Side-chain substitutions in a nanobody designed against a DUF2442 domain-containing protein

The site on this DUF2442 domain-containing protein, from the Terrabacteria group, sets aromatic and aliphatic side chains beside acidic residues and exposed backbone. A binder must cover the nonpolar surface without stranding the polar groups next to it. All structures here are models, and each gain, loss or tie in binding is computed rather than measured.

The target sequence, possibly a single domain of the protein, is MERHQLFRVTKFKVVDDYTLRIRFDDGSEQTIDFLPVLYGPVFGPLRDKKLFAQVQLIAYAGCLEWPNGADFDPETLRNWPLYKDAIIANRQMFLEPVI

The starting nanobody is QVQLVETGGGLVQAGGSLRLSCAASGRTDDINVMAWFRQAPGTEREFVALIIKLLGRQYADSVKGRFVISRDNDKNMAYLQMNSLKSEDTAIYYCGAIRNPGGRNLRSPSSVDYWGQGTQVTVSS

Structure prediction before any mutation:
Amino acid sequence: MERHQLFRVTKFKVVDDYTLRIRFDDGSEQTIDFLPVLYGPVFGPLRDKKLFAQVQLIAYAGCLEWPNGADFDPETLRNWPLYKDAIIANRQMFLEPVI
Amino acid sequence: QVQLVETGGGLVQAGGSLRLSCAASGRTDDINVMAWFRQAPGTEREFVALIIKLLGRQYADSVKGRFVISRDNDKNMAYLQMNSLKSEDTAIYYCGAIRNPGGRNLRSPSSVDYWGQGTQVTVSS
């Protein structure tokens, strides 16, 4: 059974209204504009710039968390260019009711 | 058409750590949420943690600060790293999978489409 490598966020900086520069424990960085993915009941409220700016690094978990409890998987953040289009494409699934 | 198998349970002393794994097989390409629930004797199955594919995670208040859920999408695996374990964490831990999360209370057992058979975690003092 192979072990999954768990990425950890070690630092971040707010660099624009919805944009963070994020450092990971493998020494890599990502600069991410979150606005296109701020949808649904959990992430949609983060379109409020004041709420978005209150993001914090949660050191024990190695992740970023917003005051409403929203967080992103550090692997998704670390590999953002690979996943961004799929995340945006999932928007309709989270907006449509399940009958 | 989806099978979930949990591993990694066992006996551990209070303050210790365990890592649970959940392997998903079958028709897994449209599984959007993986979750952990637990059930102690005489209680209802309660939410522990969930991870939404490519998005984010949520935790029960009772485990926040101690447990970390993660997911390996390439291997259809979910993990629960449990640290600083307490006797009240003793339970059978169940992996759950949800296909279509929209409009659902994802913290409710009734939203889970597929369950594993569970793995026992016992925390002794």

Residues are numbered sequentially along each chain, not by an antibody scheme. All substitutions are in the binder, and each mutant is built on and compared with the current lead, initially the starting design.

The first mutant combines R to F at position 57 in CDR2 with G to R at position 102 in CDR3. R57 forms a salt bridge and a backbone hydrogen bond with target D71 and lies against P74, while G102 pairs its backbone with target V98. The computed effect on binding is positive, and this mutant becomes the current lead. F57 gives up the salt bridge but bonds to the D71 backbone and rests against target D71 and D73. R102 hydrogen-bonds to the backbone of target Q92, M93 and L95 and stretches along F94 through P97. Elsewhere, binder N32, I52 and L106 gain contacts with target N90, F43 and P41, respectively. Broader coverage may explain the gain, but this comparison cannot divide the credit between the substitutions.

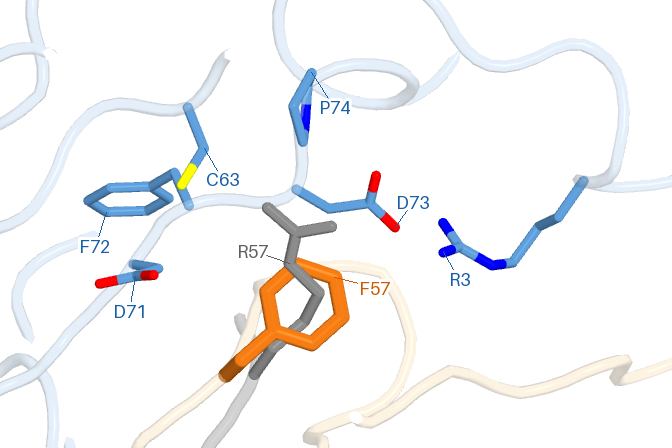
R to F at position 57 near target D71, D73 and P74, with the old side chain gray, the new one orange and target residues blue. The close-ups each come from a single predicted structure, whose polar contacts are dashed; the discussion ignores those that don't recur across predictions.

The next substitution is Q to G at position 58 in CDR2, where the glutamine contacts target V42 and G69 and hydrogen-bonds to the backbone of N68. The mutant's predicted grip is far looser than before. No reliable complex emerges. Glycine removes the side chain and frees the backbone, and either could unsettle the loop.

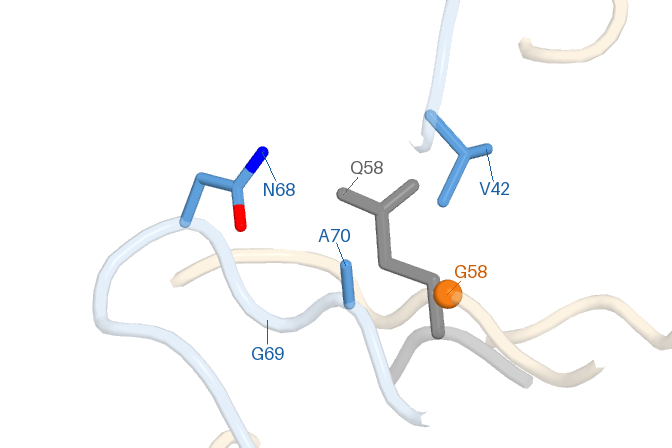
Q to G at position 58, with target V42, N68 and G69.

F to D at position 57 replaces the ring that lies against target D71 and D73. The prediction amounts to a large setback. The binder has no dependable placement, plausibly because the new carboxylate would face acidic neighbors and supply little nonpolar surface.

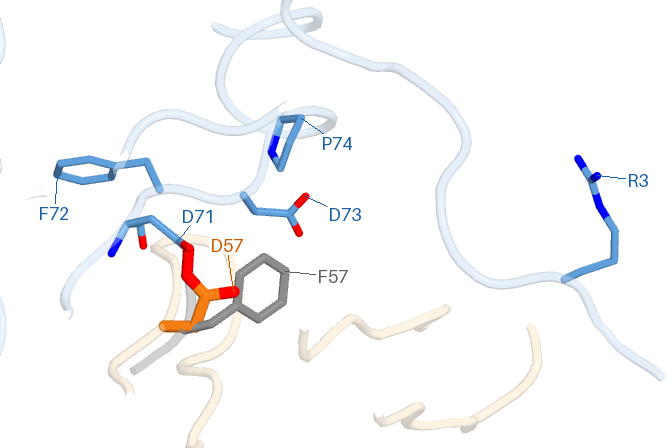
F to D at position 57, with target D71, F72 and D73.

R to I at position 99 alters a CDR3 residue that only grazes target M93. Computed binding improves, and the substitution is carried forward. I99 remains just as peripheral, although binder L55 now reaches target V37 and framework Y79 meets target H4. The local contacts do not explain the gain; an indirect effect on the shape of CDR3 is possible.

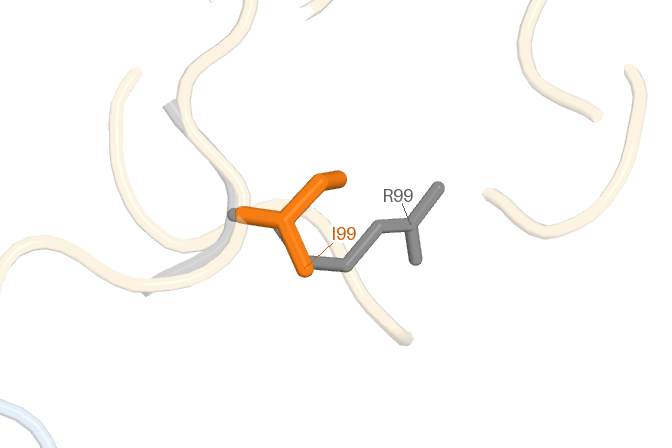
R to I at position 99, with no target residue near enough to be drawn.

L to P at position 50 changes a CDR2 residue that rests against target V42. The modelled hold on the target is much weaker than that of the current lead. No bound arrangement can be assigned with confidence. Proline lacks an amide hydrogen and restricts the backbone, so it may distort the approach to the binding loop as well as give up the leucine's contact.

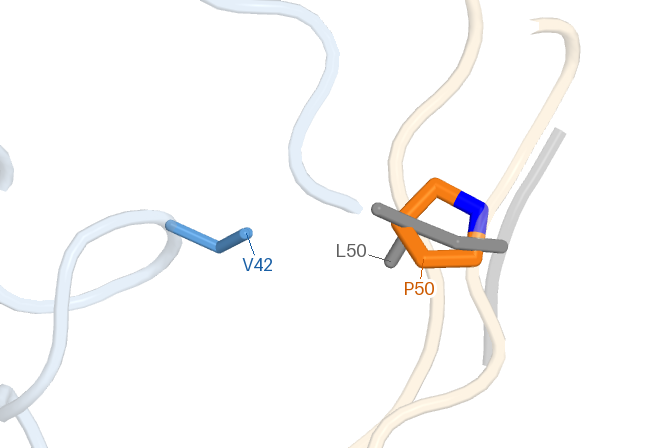
L to P at position 50, beside target V42.

N to K at position 32 in CDR1 replaces an amide that hydrogen-bonds to target N90 and contacts M93. In sum, the prediction is a setback. K32 still meets M93, but the bond to N90 disappears, as does the contact of binder L55 with target V37. A long, charged side chain seems a poor partner for N90 compared with a neutral amide, which can both donate and accept hydrogen bonds.

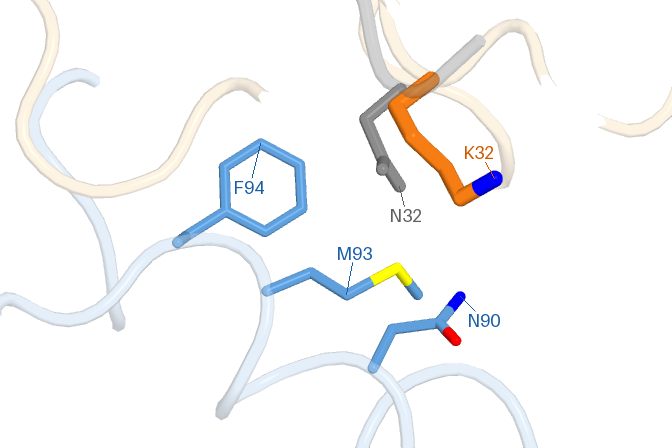
N to K at position 32, with target N90, M93 and F94.

Another mutant pairs F to R at position 57 with Y to F at position 59, both in CDR2. F57 lies against target D71 and D73, while Y59 only brushes target E65, G69 and D71. The computed effect is strongly negative. R57 keeps the backbone bond and restores the salt bridge to D71 but loses D73, and F59 stays marginal, no longer reaching E65. Binder R102 adds contact with target M93, while binder L54 leaves target A86. The salt bridge apparently fails to offset what is lost, though neither substitution can be singled out here.

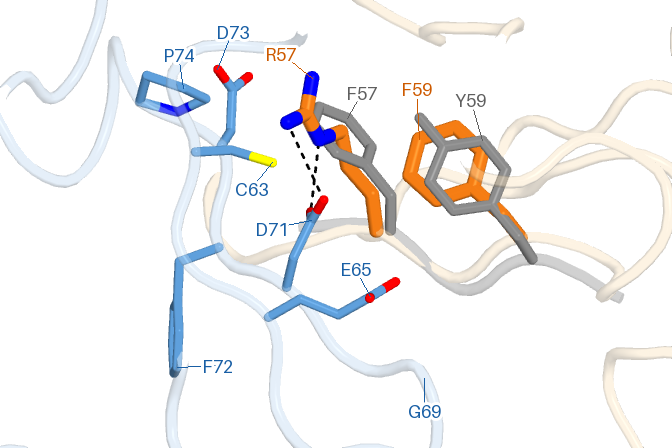
F to R at position 57 and Y to F at position 59, with target E65, G69, D71 and D73.

G to R at position 56 changes a CDR2 residue that skims target F43, D71, F72 and D73. The predicted grip is far looser than before. The modelling yields no trustworthy complex. Although nearby acids might seem to invite arginine, there is probably too little room, and the loop may need a backbone geometry that glycine adopts most easily.

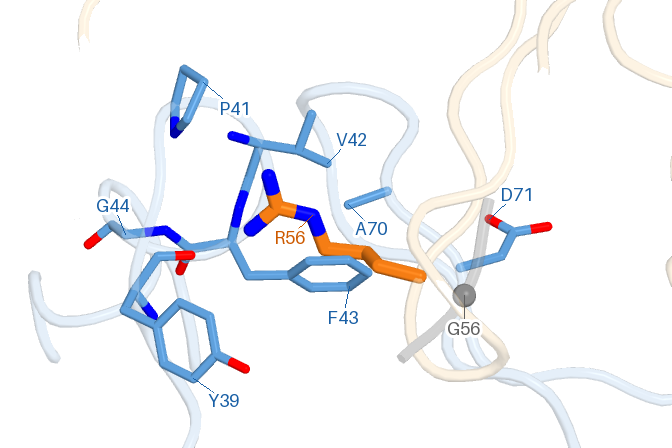
G to R at position 56, with the mutant laid onto the earlier design's pose near target Y39, V42, F43 and D71.

N to Q at position 32 is next combined with G to K at position 103 in CDR3. N32 bonds to target N90 and touches M93, and G103 sits at the fringe of target E96. Overall, the change is predicted to be neutral, and the current lead stands. Q32 preserves the asparagine's contacts and K103 settles against E96, but binder R102 loses its backbone pairing with target M93. The substitutions may each matter little, or their effects may cancel.

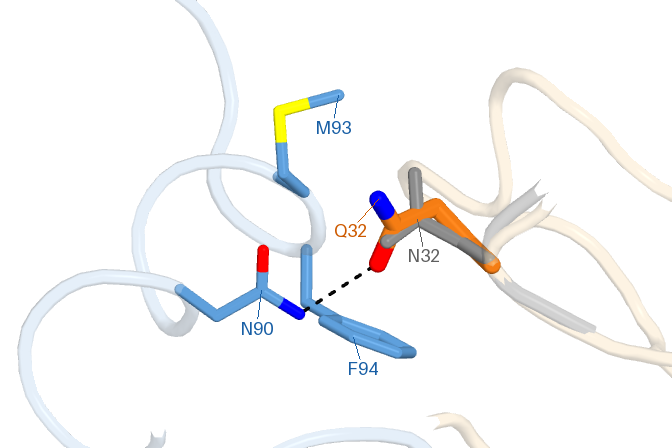
N to Q at position 32, with target N90, M93 and F94.

L to G at position 55 removes a CDR2 side chain surrounded by target V37, Y39, F43, F72 and I87, at a residue whose backbone pairs with that of target D73. Computed binding falls sharply. No convincing complex is found. The leucine probably acts as a hydrophobic anchor, and glycine would leave its pocket empty.

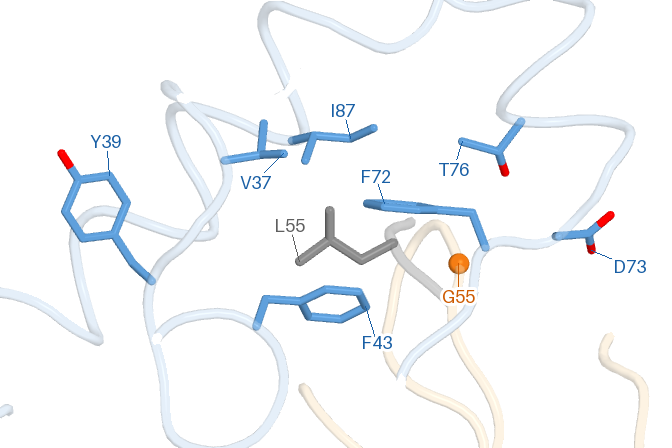
L to G at position 55, with target V37, Y39, F43, F72, D73 and I87.

I to L at position 52 moves the branch point of a CDR2 side chain that contacts target V42, F43 and F94. The mutant is expected to hold the target much less tightly. The binder shifts, and L52 retains only F94. Binder L55 trades target V37 and Y39 for F94, and binder L54 loses target A86, while F57 registers a further backbone hydrogen bond to target D71. Because the two isomers are similarly hydrophobic, shape is the likely cause: isoleucine appears to seat the whole loop more snugly.

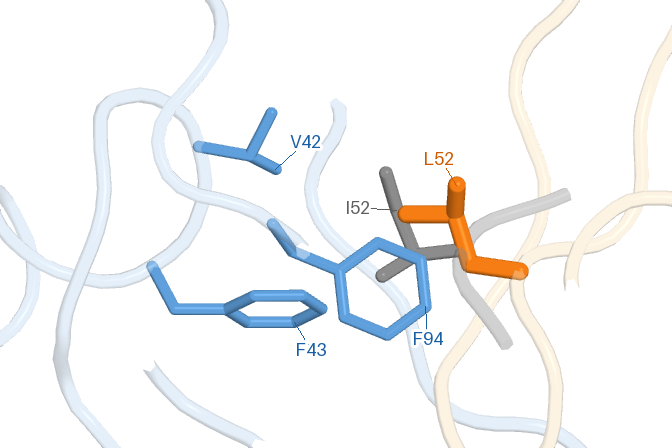
I to L at position 52, with target V42, F43 and F94.

N to Q at position 32 is then made alone, lengthening the side chain that meets target N90 and M93. The predicted result is an improvement, and this mutant becomes the current lead. Q32 keeps the same partners, while framework Y79 loses target H4. The contacts show no obvious gain, but the extra methylene may let the amide reach N90 with less strain. The earlier tie now suggests that K103 offsets the benefit of Q32.

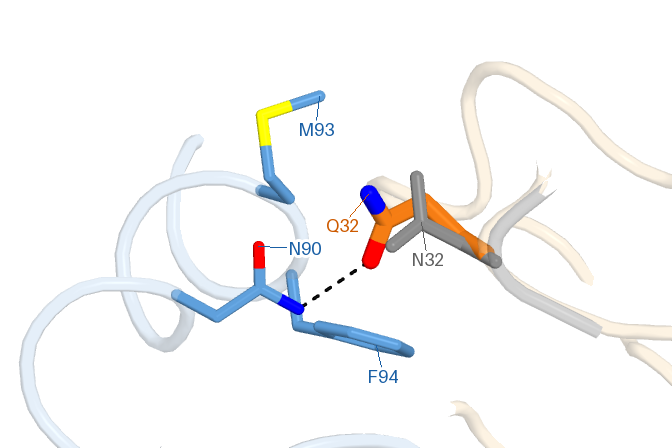
N to Q at position 32 as a single substitution, with target N90, M93 and F94.

F to R at position 57 is also examined alone, replacing the ring beside target D71 and D73. The computed effect on binding is strongly negative. R57 holds the backbone bond and forms a salt bridge with D71, but it loses D73, and the salt bridge from framework R71 to target D73 also disappears. With both arginine and aspartate faring poorly, this position appears to favor a flat, uncharged side chain over either charge. F57 therefore probably contributes to the first mutant's gain.

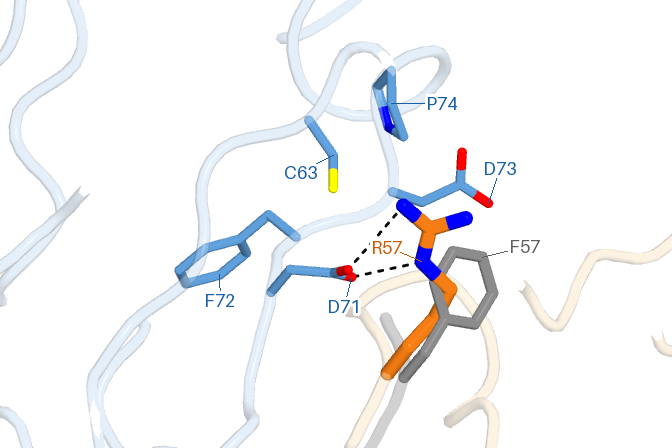
F to R at position 57, with target D71, D73 and P74.

L to G at position 55 is repeated, now with Q32 present, where the leucine still sits among target V37, Y39, F43, F72 and I87. The predicted grip is far looser than that of the current lead. Again no reliable placement emerges, suggesting that the CDR1 substitution cannot compensate for an empty pocket.

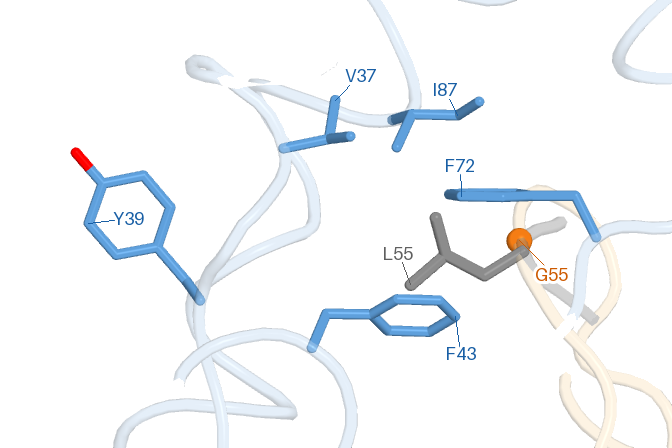
L to G at position 55 in the Q32 background, with target V37, Y39, F43, F72 and I87.

N to R at position 100 alters a CDR3 residue in only glancing contact with target M93. The computation indicates a neutral change, and the substitution is not kept. R100 finds no consistent partner, although framework Y79 regains target H4. The side chain probably faces solvent, where added length and charge matter little.

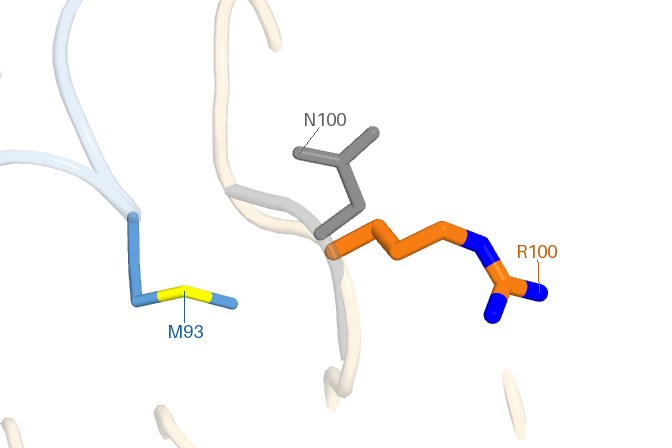
N to R at position 100, near target M93.

Q to S at position 32 shortens the side chain that bonds to target N90 and lies against M93. Computed binding declines relative to the current lead. S32 loses N90 and scarcely reaches M93, and new contacts from binder Y59 and K64 to target G69 do not make up the difference. Serine is presumably too short, which, together with the lysine result, points to a need for both reach and an amide.

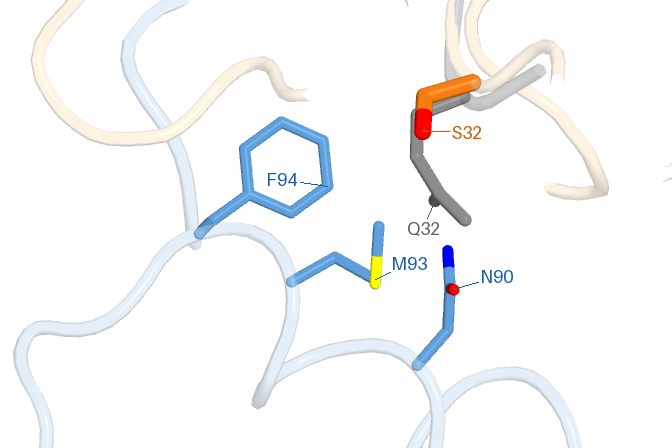
Q to S at position 32, with target N90, M93 and F94.

The best design overall carries Q32, F57, I99 and R102. It is predicted to bind far better than the starting nanobody, with moderate confidence in the modelled interface. Its sequence is QVQLVETGGGLVQAGGSLRLSCAASGRTDDIQVMAWFRQAPGTEREFVALIIKLLGFQYADSVKGRFVISRDNDKNMAYLQMNSLKSEDTAIYYCGAIINPRGRNLRSPSSVDYWGQGTQVTVSS

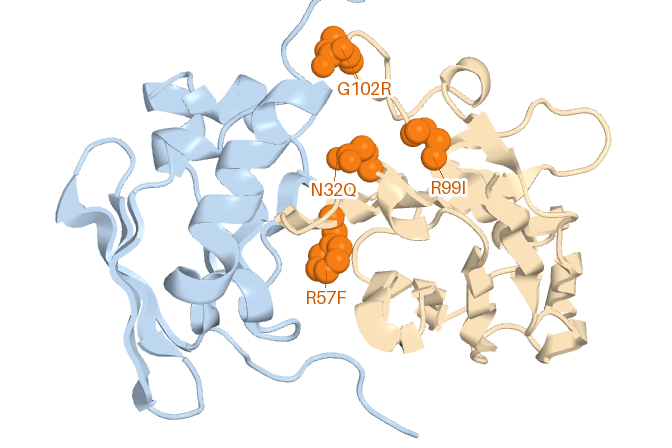
The whole final complex, with the target pale blue, the binder pale orange and side chains that differ from the start shown as orange spheres.

For this target, the predictions favor an interface centered on a closely fitted, largely nonpolar CDR2. Binder L55 fills the pocket of target V37, Y39, F43, F72 and I87, and the β-branched I52 spans target V42, F43 and F94. Binder L54, never varied, covers target Y83, A86 and I87. Positions 55 and 57 pair their backbones with target D73 and D71, and phenylalanine is preferred at 57 despite the acidic surroundings. The loop also fares best with L50, G56 and Q58 left in place.

Outside CDR2, the predictions favor glutamine at position 32, an amide long enough to meet target N90, and isoleucine over arginine at 99, for reasons the contacts leave open. Binder R102 runs along target Q92 through P97, although its contribution is never isolated. The substitutions to avoid are proline at 50, leucine at 52, glycine at 55 or 58, a bulky residue such as arginine at 56, either charge at 57, and lysine or serine at 32. Added positive charge at 100 or 103 brings no predicted benefit.